# Mutating a minibinder against a CheX-like protein

The target is a chemotaxis phosphatase CheX-like domain-containing protein from Gammaproteobacteria.

Target sequence: MLPIAPDQNAVALFADALFELAESIWHALLEMDVQRSDDPVADLSEDGILTGCVHLTGDWRGSVSLICPKRLARQTAAAMFKTTPAAITETEMQDAIGELTHMLGGNLKSLLPTPCHLSPPAVVEGYTILTKGRIVEQILLRCENQPLHIILFEFEREESS

Starting binder: RISLEELIEENEDAFENAFEFADERGKSVKFKLRLPNGEFANDDDDFDIDEDDLEDIIDELEGFEFDDDNSFYPLPAESGARLIIIFIPR

Co-folded model of the target and the binder:
């Protein structure tokens, strides 16, 4: 469905929906505001980021990835667990990013016209695991004046031979 | 004008299902309201919302089903206002 949506208009609508979803999650859960960014700046070193990923399988196949600088991830975990950033452990940072990624995936699943199964989240340092599939949509956000990146990948359908 | 706390108190039956779902699973529940202008209502402040939007929110909540695999529920809204339900581990 998504890959065969009408031209540029359908793509733009999907990006707006993804932004609204992220804005709702961050504000409602974390009391943090996110702003949309026009710049495709990824001023992120691989050593300074966490990437959360969930897979969608079924009639549509793909993944949702959340790319977050570790400093922001620590602030995010602190908000989620109601404590200070200094008190946050590495495990808590990963848990927070995983939870947010899973919420993004679960709600994005609800926007799809066909049923999909959602995997548990995986969280890694860096983003080298983002080499599979095609980018269908991505949004660049700012949160706490730091970059935050959400990418929707589509996996290729197997051709029948 | 009404606060989110007053909305919950005035519609206890509609909110009961969410509280019970959370309690049965050892979780906390958090409610947020997104107003028609796109801004979120503060938990402690009064907000303006028209009666039709309130009715739509309560109607949607009364029929809503929760499952164990999701913790963030932005309820569908025909109005400009939207209730968001979040289940948080204790």
């Amino acid at each position: 469905m998504l890959p065969i949506a009408p031209d540029q208009n359908a793509v733009a609508l999907f990006a707006d929906a993804l932004f609204e979803l992220a804005e709702s999650i961050w504000h409602a859960l974390l009391e943090m505001d996110v702003q949309r960014s026009d710049d495709p700046v990824a001023d992120l070193s691989e050593d300074g980021i966490l990437t959360g990923c969930v897979h969608l399988t079924g009639d549509w196949r793909g993944s949702v990835s959340l790319i977050c600088p570790k400093r922001l991830a620590r602030q995010t975990a602190a908000a989620m667990f109601k404590t200070t950033p200094a008190a946050i452990t590495e495990t808590e940072m990963q848990d927070a990013i995983g939870e947010l990624t899973h919420m993004l995936g679960g709600n994005l699943k609800s926007l799809l016209p066909t049923p999909c199964h959602l995997s548990p989240p995986a969280v890694v340092e860096g983003y080298t695991i983002l080499t599979k599939g095609r980018i269908v949509e991505q949004i660049l956000l700012r949160c706490e004046n730091q970059p935050l990146h959400i990418i929707l990948f589509e996996f290729e359908r197997e051709e029948s031979s | 004008r009404i606060s989110l706390e007053e909305l919950i108190e005035e519609n206890e039956d509609a909110f009961e299902n969410a509280f019970e779902f959370a309690d049965e699973r050892g979780k906390s529940v958090k409610f947020k309201l997104r107003l028609p202008n796109g801004e979120f209502a503060n938990d402690d402040d009064d907000f303006d919302i028209d009666e039709d939007d309130l009715e739509d929110i309560i109607d949607e909540l009364e029929g809503f089903e929760f499952d164990d695999d999701n913790s963030f529920y932005p309820l569908p809204a025909e109005s400009g206002a939207r209730l968001i339900i979040i289940f948080i581990p204790r």

All structures and binding outcomes here are computational predictions, and none has been measured.

## Candidate 1

Mutating the binder's lysine 32 to arginine, serine 71 to glutamate, isoleucine 84 to threonine and isoleucine 86 to glutamate leaves the reference, initially the starting design, as by far the better predicted binder. The candidate has no reliable docked position. Both isoleucines originally rest against target Ala28, and Ser71 hydrogen-bonds to target Glu99. Polar groups on a nonpolar patch and an acid facing an acid are both plausible liabilities.

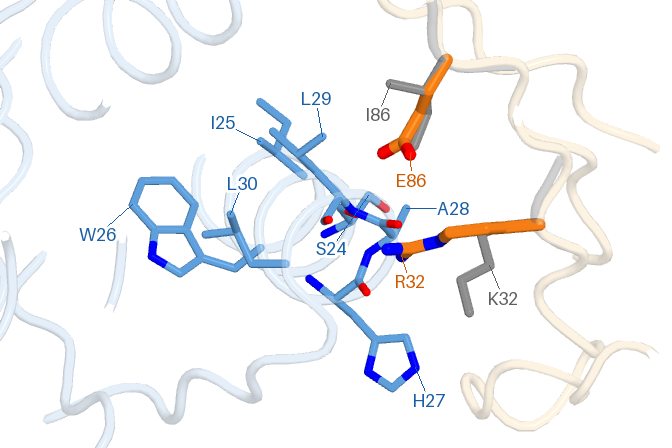
Binder Lys32 to arginine and Ile86 to glutamate near target Ala28 and Leu29, overlaid on the earlier pose, with old side chains gray, new ones orange and target residues blue. Here and below, any dashes link polar atoms that lie close in one sampled model; a bond that most other predictions lack is treated as absent in the text.

## Candidate 2

Changing binder arginine 34 to tyrosine makes the design inferior to the reference in predicted binding. Arg34, on the first strand, forms a salt bridge with target Glu23 and a hydrogen bond with Ser24. Tyrosine cannot supply the positive charge, which may explain why its placement is uncertain.

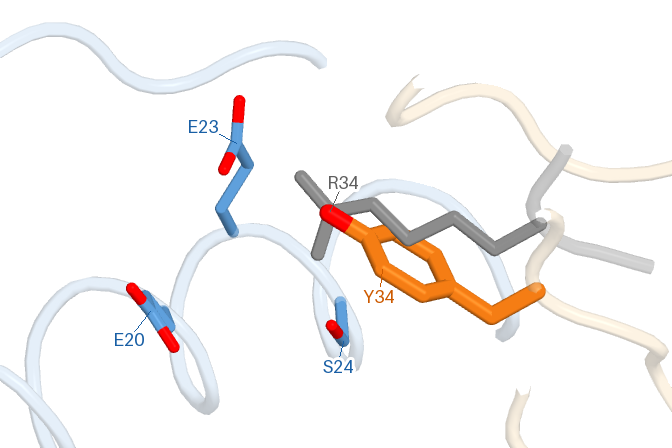
Binder Arg34 to tyrosine, with target Glu20, Glu23 and Ser24.

## Candidate 3

With lysine 30 to isoleucine, phenylalanine 40 to glutamate, serine 71 to glutamine and isoleucine 84 to leucine, the binder looks weaker than the reference in the prediction. No dependable pose emerges. The mutations remove Lys30's charge pairing with target Glu31 and the Phe40 ring that covers target Ser24 and His27, and either loss could matter.

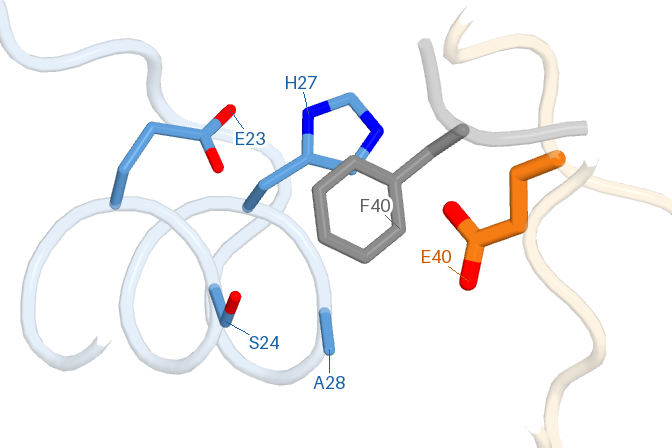
Binder Phe40 to glutamate, with target Glu23, Ser24, His27 and Ala28.

## Candidate 4

Binder phenylalanine 87 to leucine is predicted to rank above the reference and is carried forward. Neither side chain at this fourth-strand position touches the target consistently, so the contacts do not explain the gain.

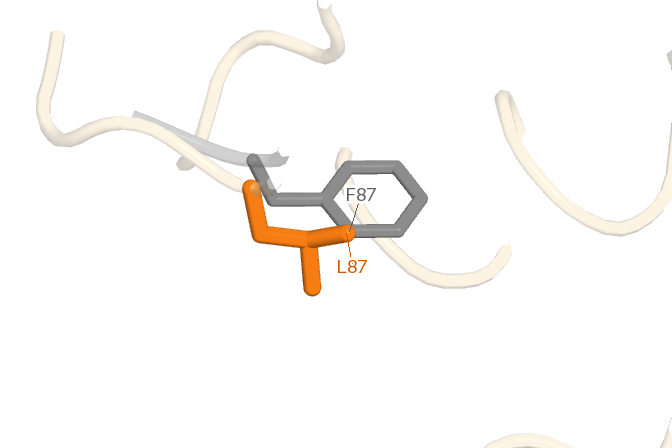
Binder Phe87 to leucine, with no target residue near enough to draw.

## Candidate 5

A binder with lysine 27 to arginine and isoleucine 86 to alanine is expected to bind much worse than the reference. Lys27 sits in a loop without a regular partner, while Ile86 lies against target Ala28 and Leu29. Lost nonpolar contact is a possible cause, but the pose is unresolved and the two mutations cannot be separated.

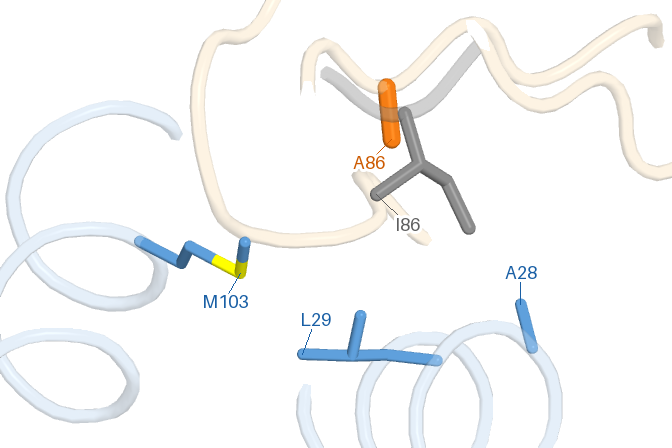
Binder Ile86 to alanine, overlaid on the earlier pose, with target Ala28, Leu29 and Met103.

## Candidate 6

If the binder takes lysine 30 to histidine, aspartate 67 to asparagine, serine 71 to alanine and proline 74 to serine, the reference is predicted to bind far better. In the reference, these residues meet the target's Ala28 backbone, Lys109, Glu99 and Asn107, respectively. Neutralizing Asp67 forfeits a salt bridge, and alanine lacks the hydrogen-bonding hydroxyl of Ser71. The candidate has no credible pose to show which loss matters.

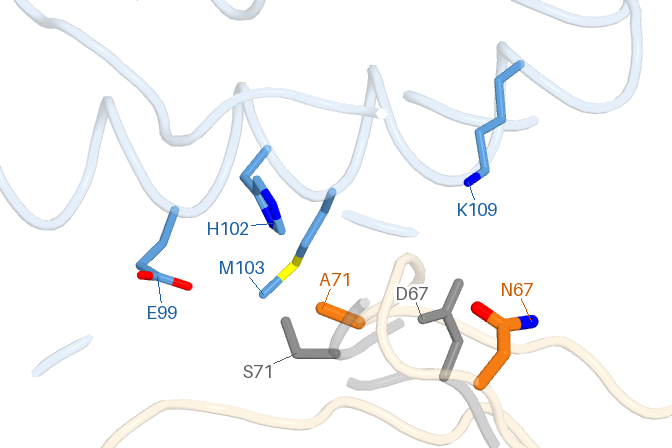
Binder Ser71 to alanine and Asp67 to asparagine, with target Glu99, His102, Met103 and Lys109.

## Candidate 7

Arginine 34 to threonine, phenylalanine 40 to glutamine, aspartate 69 to asparagine and phenylalanine 72 to asparagine make the binder greatly inferior to the reference in modelled binding. Phe72, on the third strand, normally nestles against target Ser24, Ile25 and Met103, and Asp69 pairs with target Lys109. Removing two rings and two charges probably leaves too little to hold the binder, and no settled pose is found.

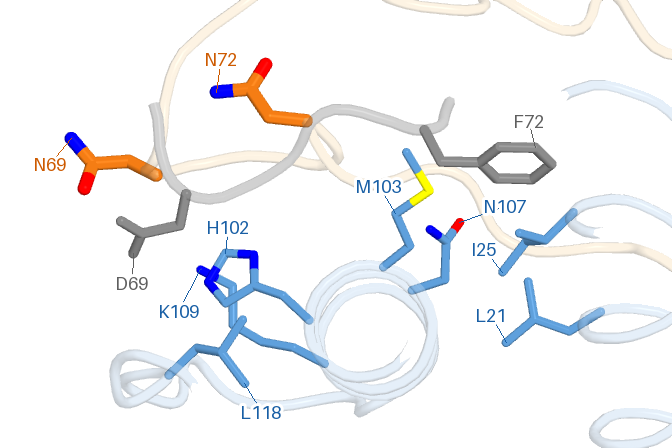
Binder Phe72 and Asp69, each to asparagine, overlaid on the earlier pose near target Ile25, Met103 and Lys109.

## Candidate 8

With glutamate 24 to arginine and lysine 27 to arginine, the binder looks stronger than the reference in the prediction, and both mutations stay. Binder Arg24 has no lasting target contact, but Arg27 forms a new salt bridge with target Glu99. Binder Ser71 trades its hydrogen bond with Glu99 for contact with target Met103. The added positive charge may suit this acidic site, although neither mutation is tested alone.

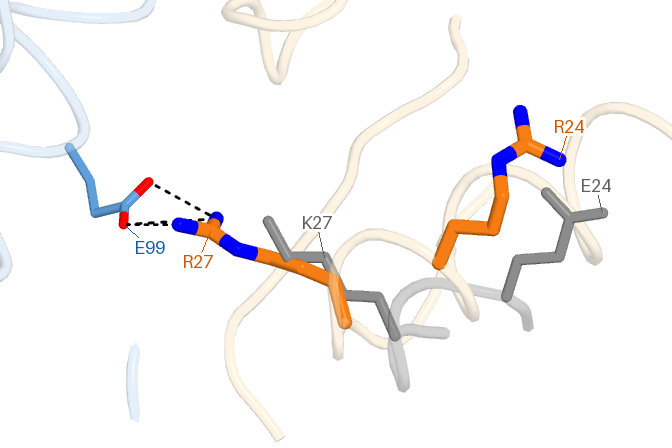
Binder Lys27 and Glu24, each to arginine, with target Glu99.

## Candidate 9

Mutating binder isoleucine 86 to alanine and isoleucine 88 to alanine places the predicted binding far below the reference. Ile86 covers target Ala28 and Leu29, while Ile88 only grazes Leu29. Shortening both may leave this patch underfilled in the present background, though no trustworthy pose is available to check.

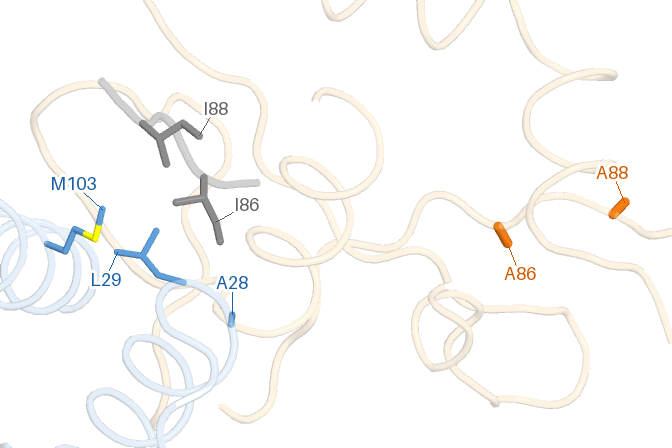
Binder Ile86 and Ile88, each to alanine, overlaid on the earlier pose, with target Ala28, Leu29 and Met103.

## Candidate 10

The binder carrying serine 3 to threonine, asparagine 17 to lysine, tyrosine 73 to phenylalanine and proline 74 to glutamine is expected to bind better, and becomes the reference. The first three positions stay clear of lasting target contact. Pro74 brushes target Asn107, whereas Gln74 brushes Leu21 and Ser24, and binder Arg82 gains a salt bridge to target Glu20. Proline lacks a backbone NH, so replacing it might also help the strand.

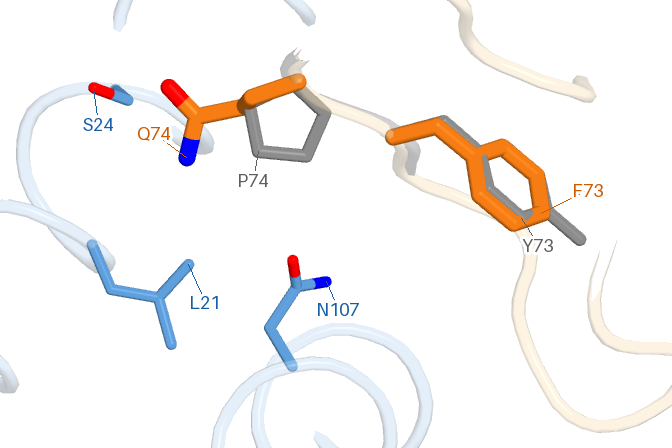
Binder Pro74 to glutamine and Tyr73 to phenylalanine, with target Leu21, Ser24 and Asn107.

## Candidate 11

If arginine 34 to histidine, phenylalanine 40 to leucine, aspartate 69 to glutamine and isoleucine 84 to methionine enter the binder, the reference remains far ahead in predicted binding. His34 loses the links to target Glu23 and Ser24. Leu40 keeps target His27 but gives up Ser24 and Ala28, while Met84 still meets Ala28. Gln69 replaces the salt bridge to target Lys109 with hydrogen bonds to Lys109 and His117, which apparently cannot offset the losses.

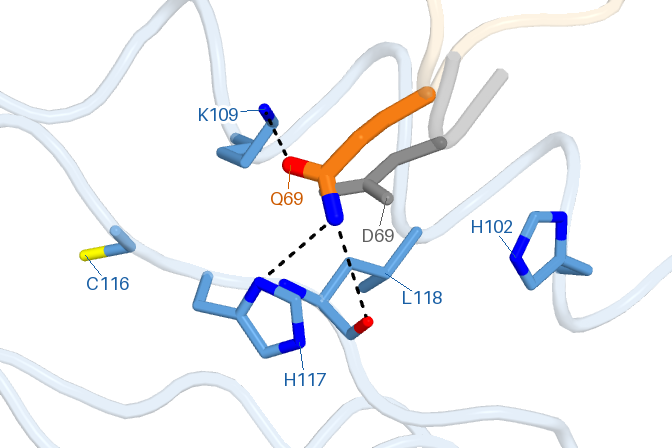
Binder Asp69 to glutamine, with target His102, Lys109, His117 and Leu118.

## Candidate 12

Lysine 32 to leucine, serine 71 to asparagine, phenylalanine 72 to tyrosine and isoleucine 84 to arginine make the binder much poorer than the reference in computed binding. Its docking is uncertain. Lys32 and Ile84 previously touch target Ala28, and Ser71 touches Met103. Arginine may bring charge onto the alanine's nonpolar surface, while tyrosine adds a hydroxyl to the ring beside target Ile25 and Met103. Burying either group without a partner is costly.

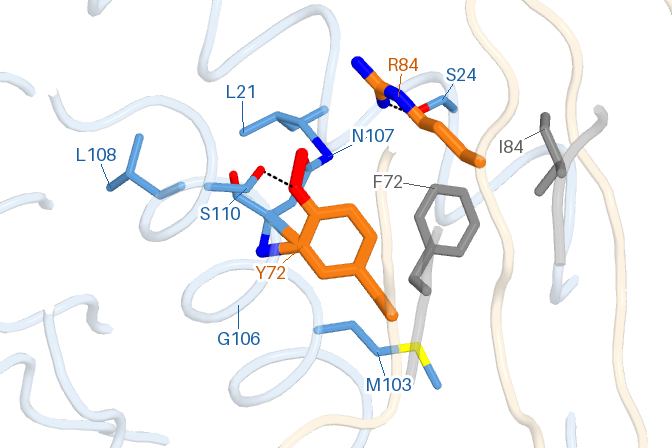
Binder Phe72 to tyrosine and Ile84 to arginine, with target residues including Leu21, Ser24, Met103 and Asn107.

## Candidate 13

With glutamate 9 to aspartate, serine 28 to aspartate, isoleucine 84 to leucine and isoleucine 86 to alanine, the binder looks better than the reference in the prediction and replaces it. Neither new aspartate has a consistent partner. Leu84 touches target Ser24 as well as Ala28, and Ala86 still reaches target Ala28 and Leu29. Binder Arg34 adds a hydrogen bond to the target's Glu20 backbone, while binder Asp69 loses its salt bridge.

Ala86 also appears in candidates 5 and 9, and Leu84 in candidate 3, so their value seems to depend on context. Together they may let the strand sit differently against the target helix.

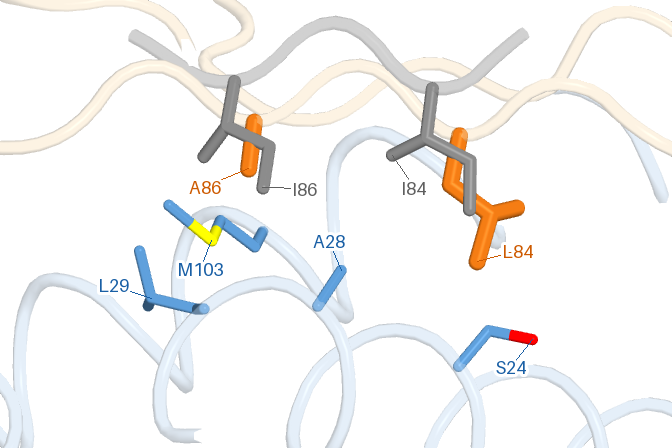
Binder Ile86 to alanine and Ile84 to leucine, with target Ser24, Ala28, Leu29 and Met103.

## Candidate 14

Binder aspartate 46 to glutamate and isoleucine 88 to alanine place the predicted binding above the reference, and both are kept. Position 46 has no regular target contact either way. Ala88 only skims target Leu29, where isoleucine made firmer contact. Binder Lys30 now lies against Leu29 and hydrogen-bonds to its backbone, giving up its salt bridge with target Glu31. The smaller residue may make room for this shift.

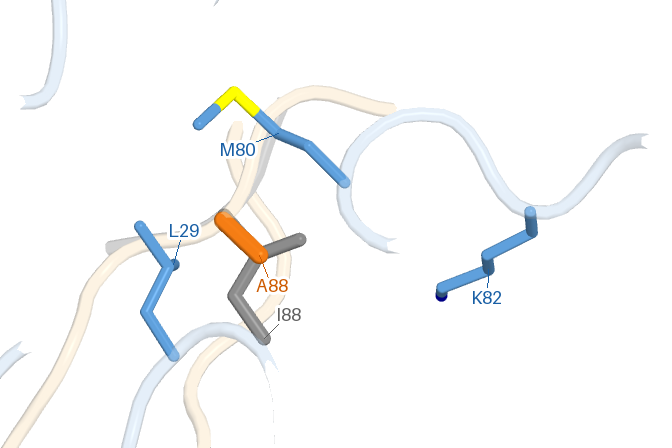
Binder Ile88 to alanine, with target Leu29, Met80 and Lys82.

## Candidate 15

A binder with arginine 34 to threonine, phenylalanine 40 to glutamate, glutamine 74 to alanine and alanine 86 to glycine is expected to bind far worse than the reference. It finds no convincing pose. Threonine cannot reproduce Arg34's network with target Glu20, Glu23 and Ser24, and Glu40 puts an acid where the ring met Glu23. Glycine also removes the last side-chain carbon facing target Ala28 and Leu29.

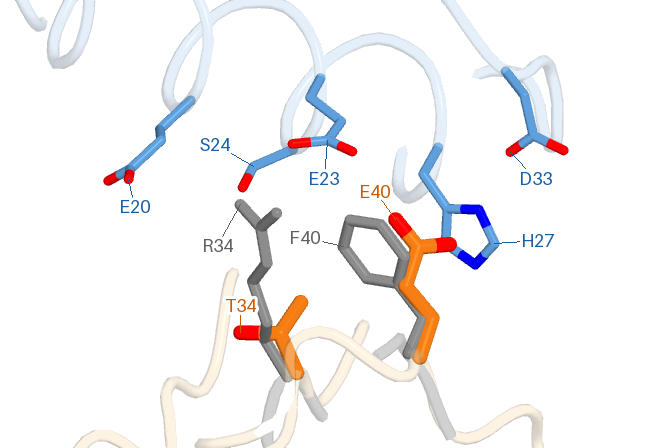
Binder Phe40 to glutamate and Arg34 to threonine, overlaid on the earlier pose near target Glu20, Glu23, Ser24 and His27.

## Candidate 16

If the binder receives arginine 27 to serine, arginine 34 to leucine, aspartate 67 to serine and phenylalanine 72 to leucine, the reference is the far stronger predicted binder. The charges that pair with target Glu99 and Glu23 disappear. Leucine may also underfill the space Phe72 occupies among target Leu21, Ile25 and Met103, but the pose is too uncertain to tell.

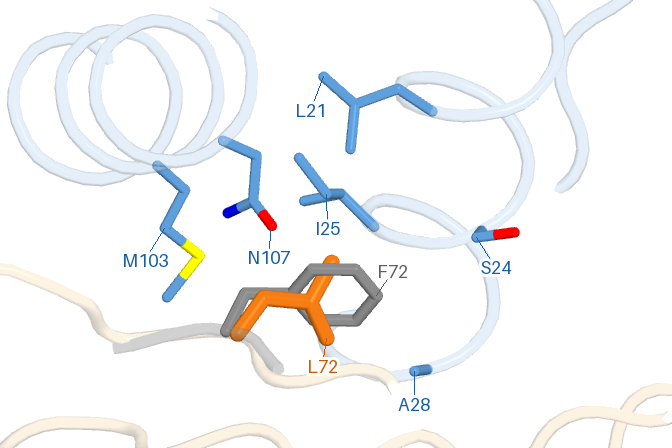
Binder Phe72 to leucine, overlaid on the earlier pose near target Leu21, Ile25, Met103 and Asn107.

## Candidate 17

Glutamate 6 to aspartate, aspartate 43 to glutamate, serine 71 to proline and alanine 88 to isoleucine make the binder far inferior to the reference in predicted binding. The acid swaps make no regular target contact, and Pro71 still touches target Met103, though it may constrain the loop. Ile88 regains target Leu29, while binder Lys30 leaves Leu29 for Glu31, reversing the shift in candidate 14. Binder Asp28 also loses a salt bridge it has in the reference, with target Lys82.

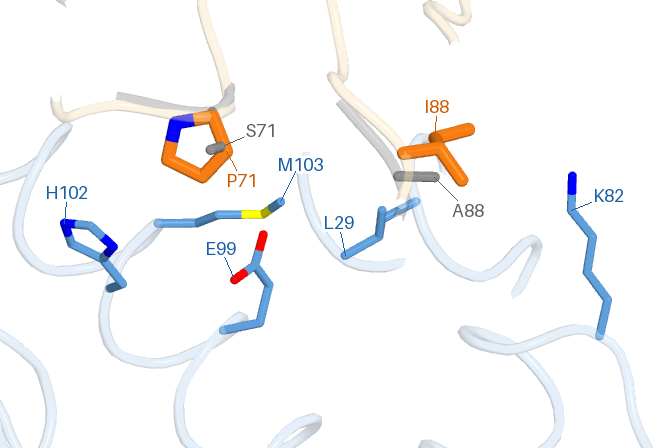
Binder Ser71 to proline and Ala88 to isoleucine, with target residues including Leu29, Lys82 and Met103.

## Candidate 18

With alanine 86 to tryptophan alone, the binder looks weaker than the reference in the prediction. Tryptophan still contacts target Ala28 and Leu29, but binder Lys30 loses Leu29 and binder Asp28 loses target Lys82. The large ring probably displaces the first strand, at a cost that new contacts with target Lys109 and His102 do not repay.

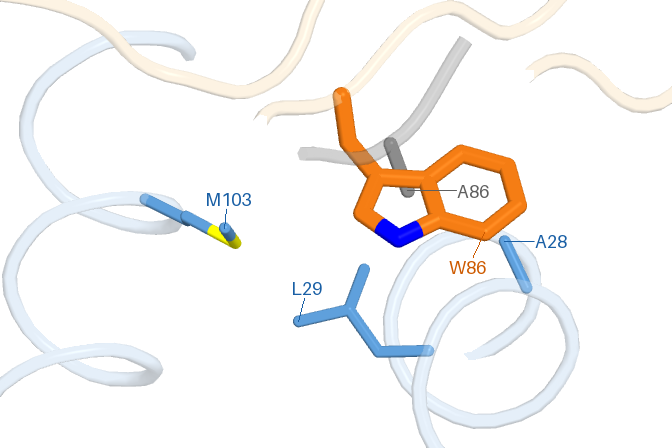
Binder Ala86 to tryptophan, with target Ala28, Leu29 and Met103.

## What the predictions favor

Candidate 14 is the best overall, with a confidently modelled interface and far better predicted binding than the start.

Final binder: RITLEELIDENEDAFEKAFEFADRRGRDVKFKLRLPNGEFANDDDEFDIDEDDLEDIIDELEGFEFDDDNSFFQLPAESGARLLIALAPR

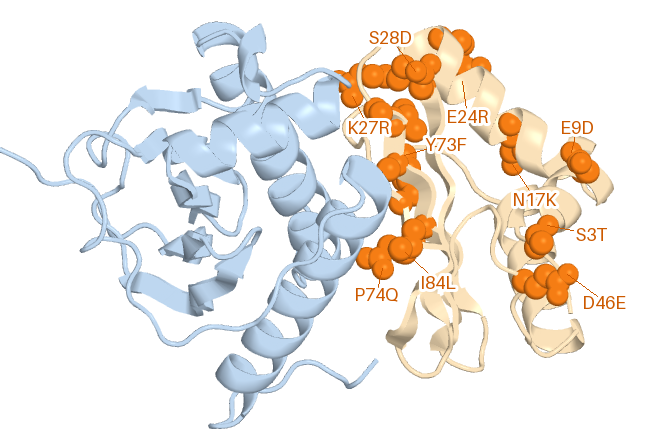
The final complex, with the target pale blue, the binder pale orange and side chains that differ from the start as orange spheres.

The predictions favor a binder sheet laid against the target helix spanning Glu20 to Leu29. Binder Phe72 meets target Leu21, Ser24, Ile25 and Met103, with its backbone hydrogen-bonded to Asn107, while binder Phe40 covers target Glu23, Ser24 and His27. Every candidate replacing either ring fares worse, always alongside other mutations.

Around target Ala28 and Leu29, the favored binder combination is nonpolar and compact: Leu84, Ala86 and Ala88. These alanines help only as part of later combinations, so smaller is not automatically better. Nearby, binder Lys30 meets target Leu29, and binder Pro89 rests against target Met80 and Phe81.

Complementary charges surround this core. Binder Arg34, the best supported by a single mutation, pairs with target Glu23. Binder Arg27, Lys32 and Asp28 pair with target Glu99, Glu31 and Lys82, respectively.

The predictions argue against replacing binder Arg34 or placing tryptophan at 86. More tentatively, they disfavor polar or charged residues at 40, 72, 84 and 86, glycine at 86, and replacing the small Ser71.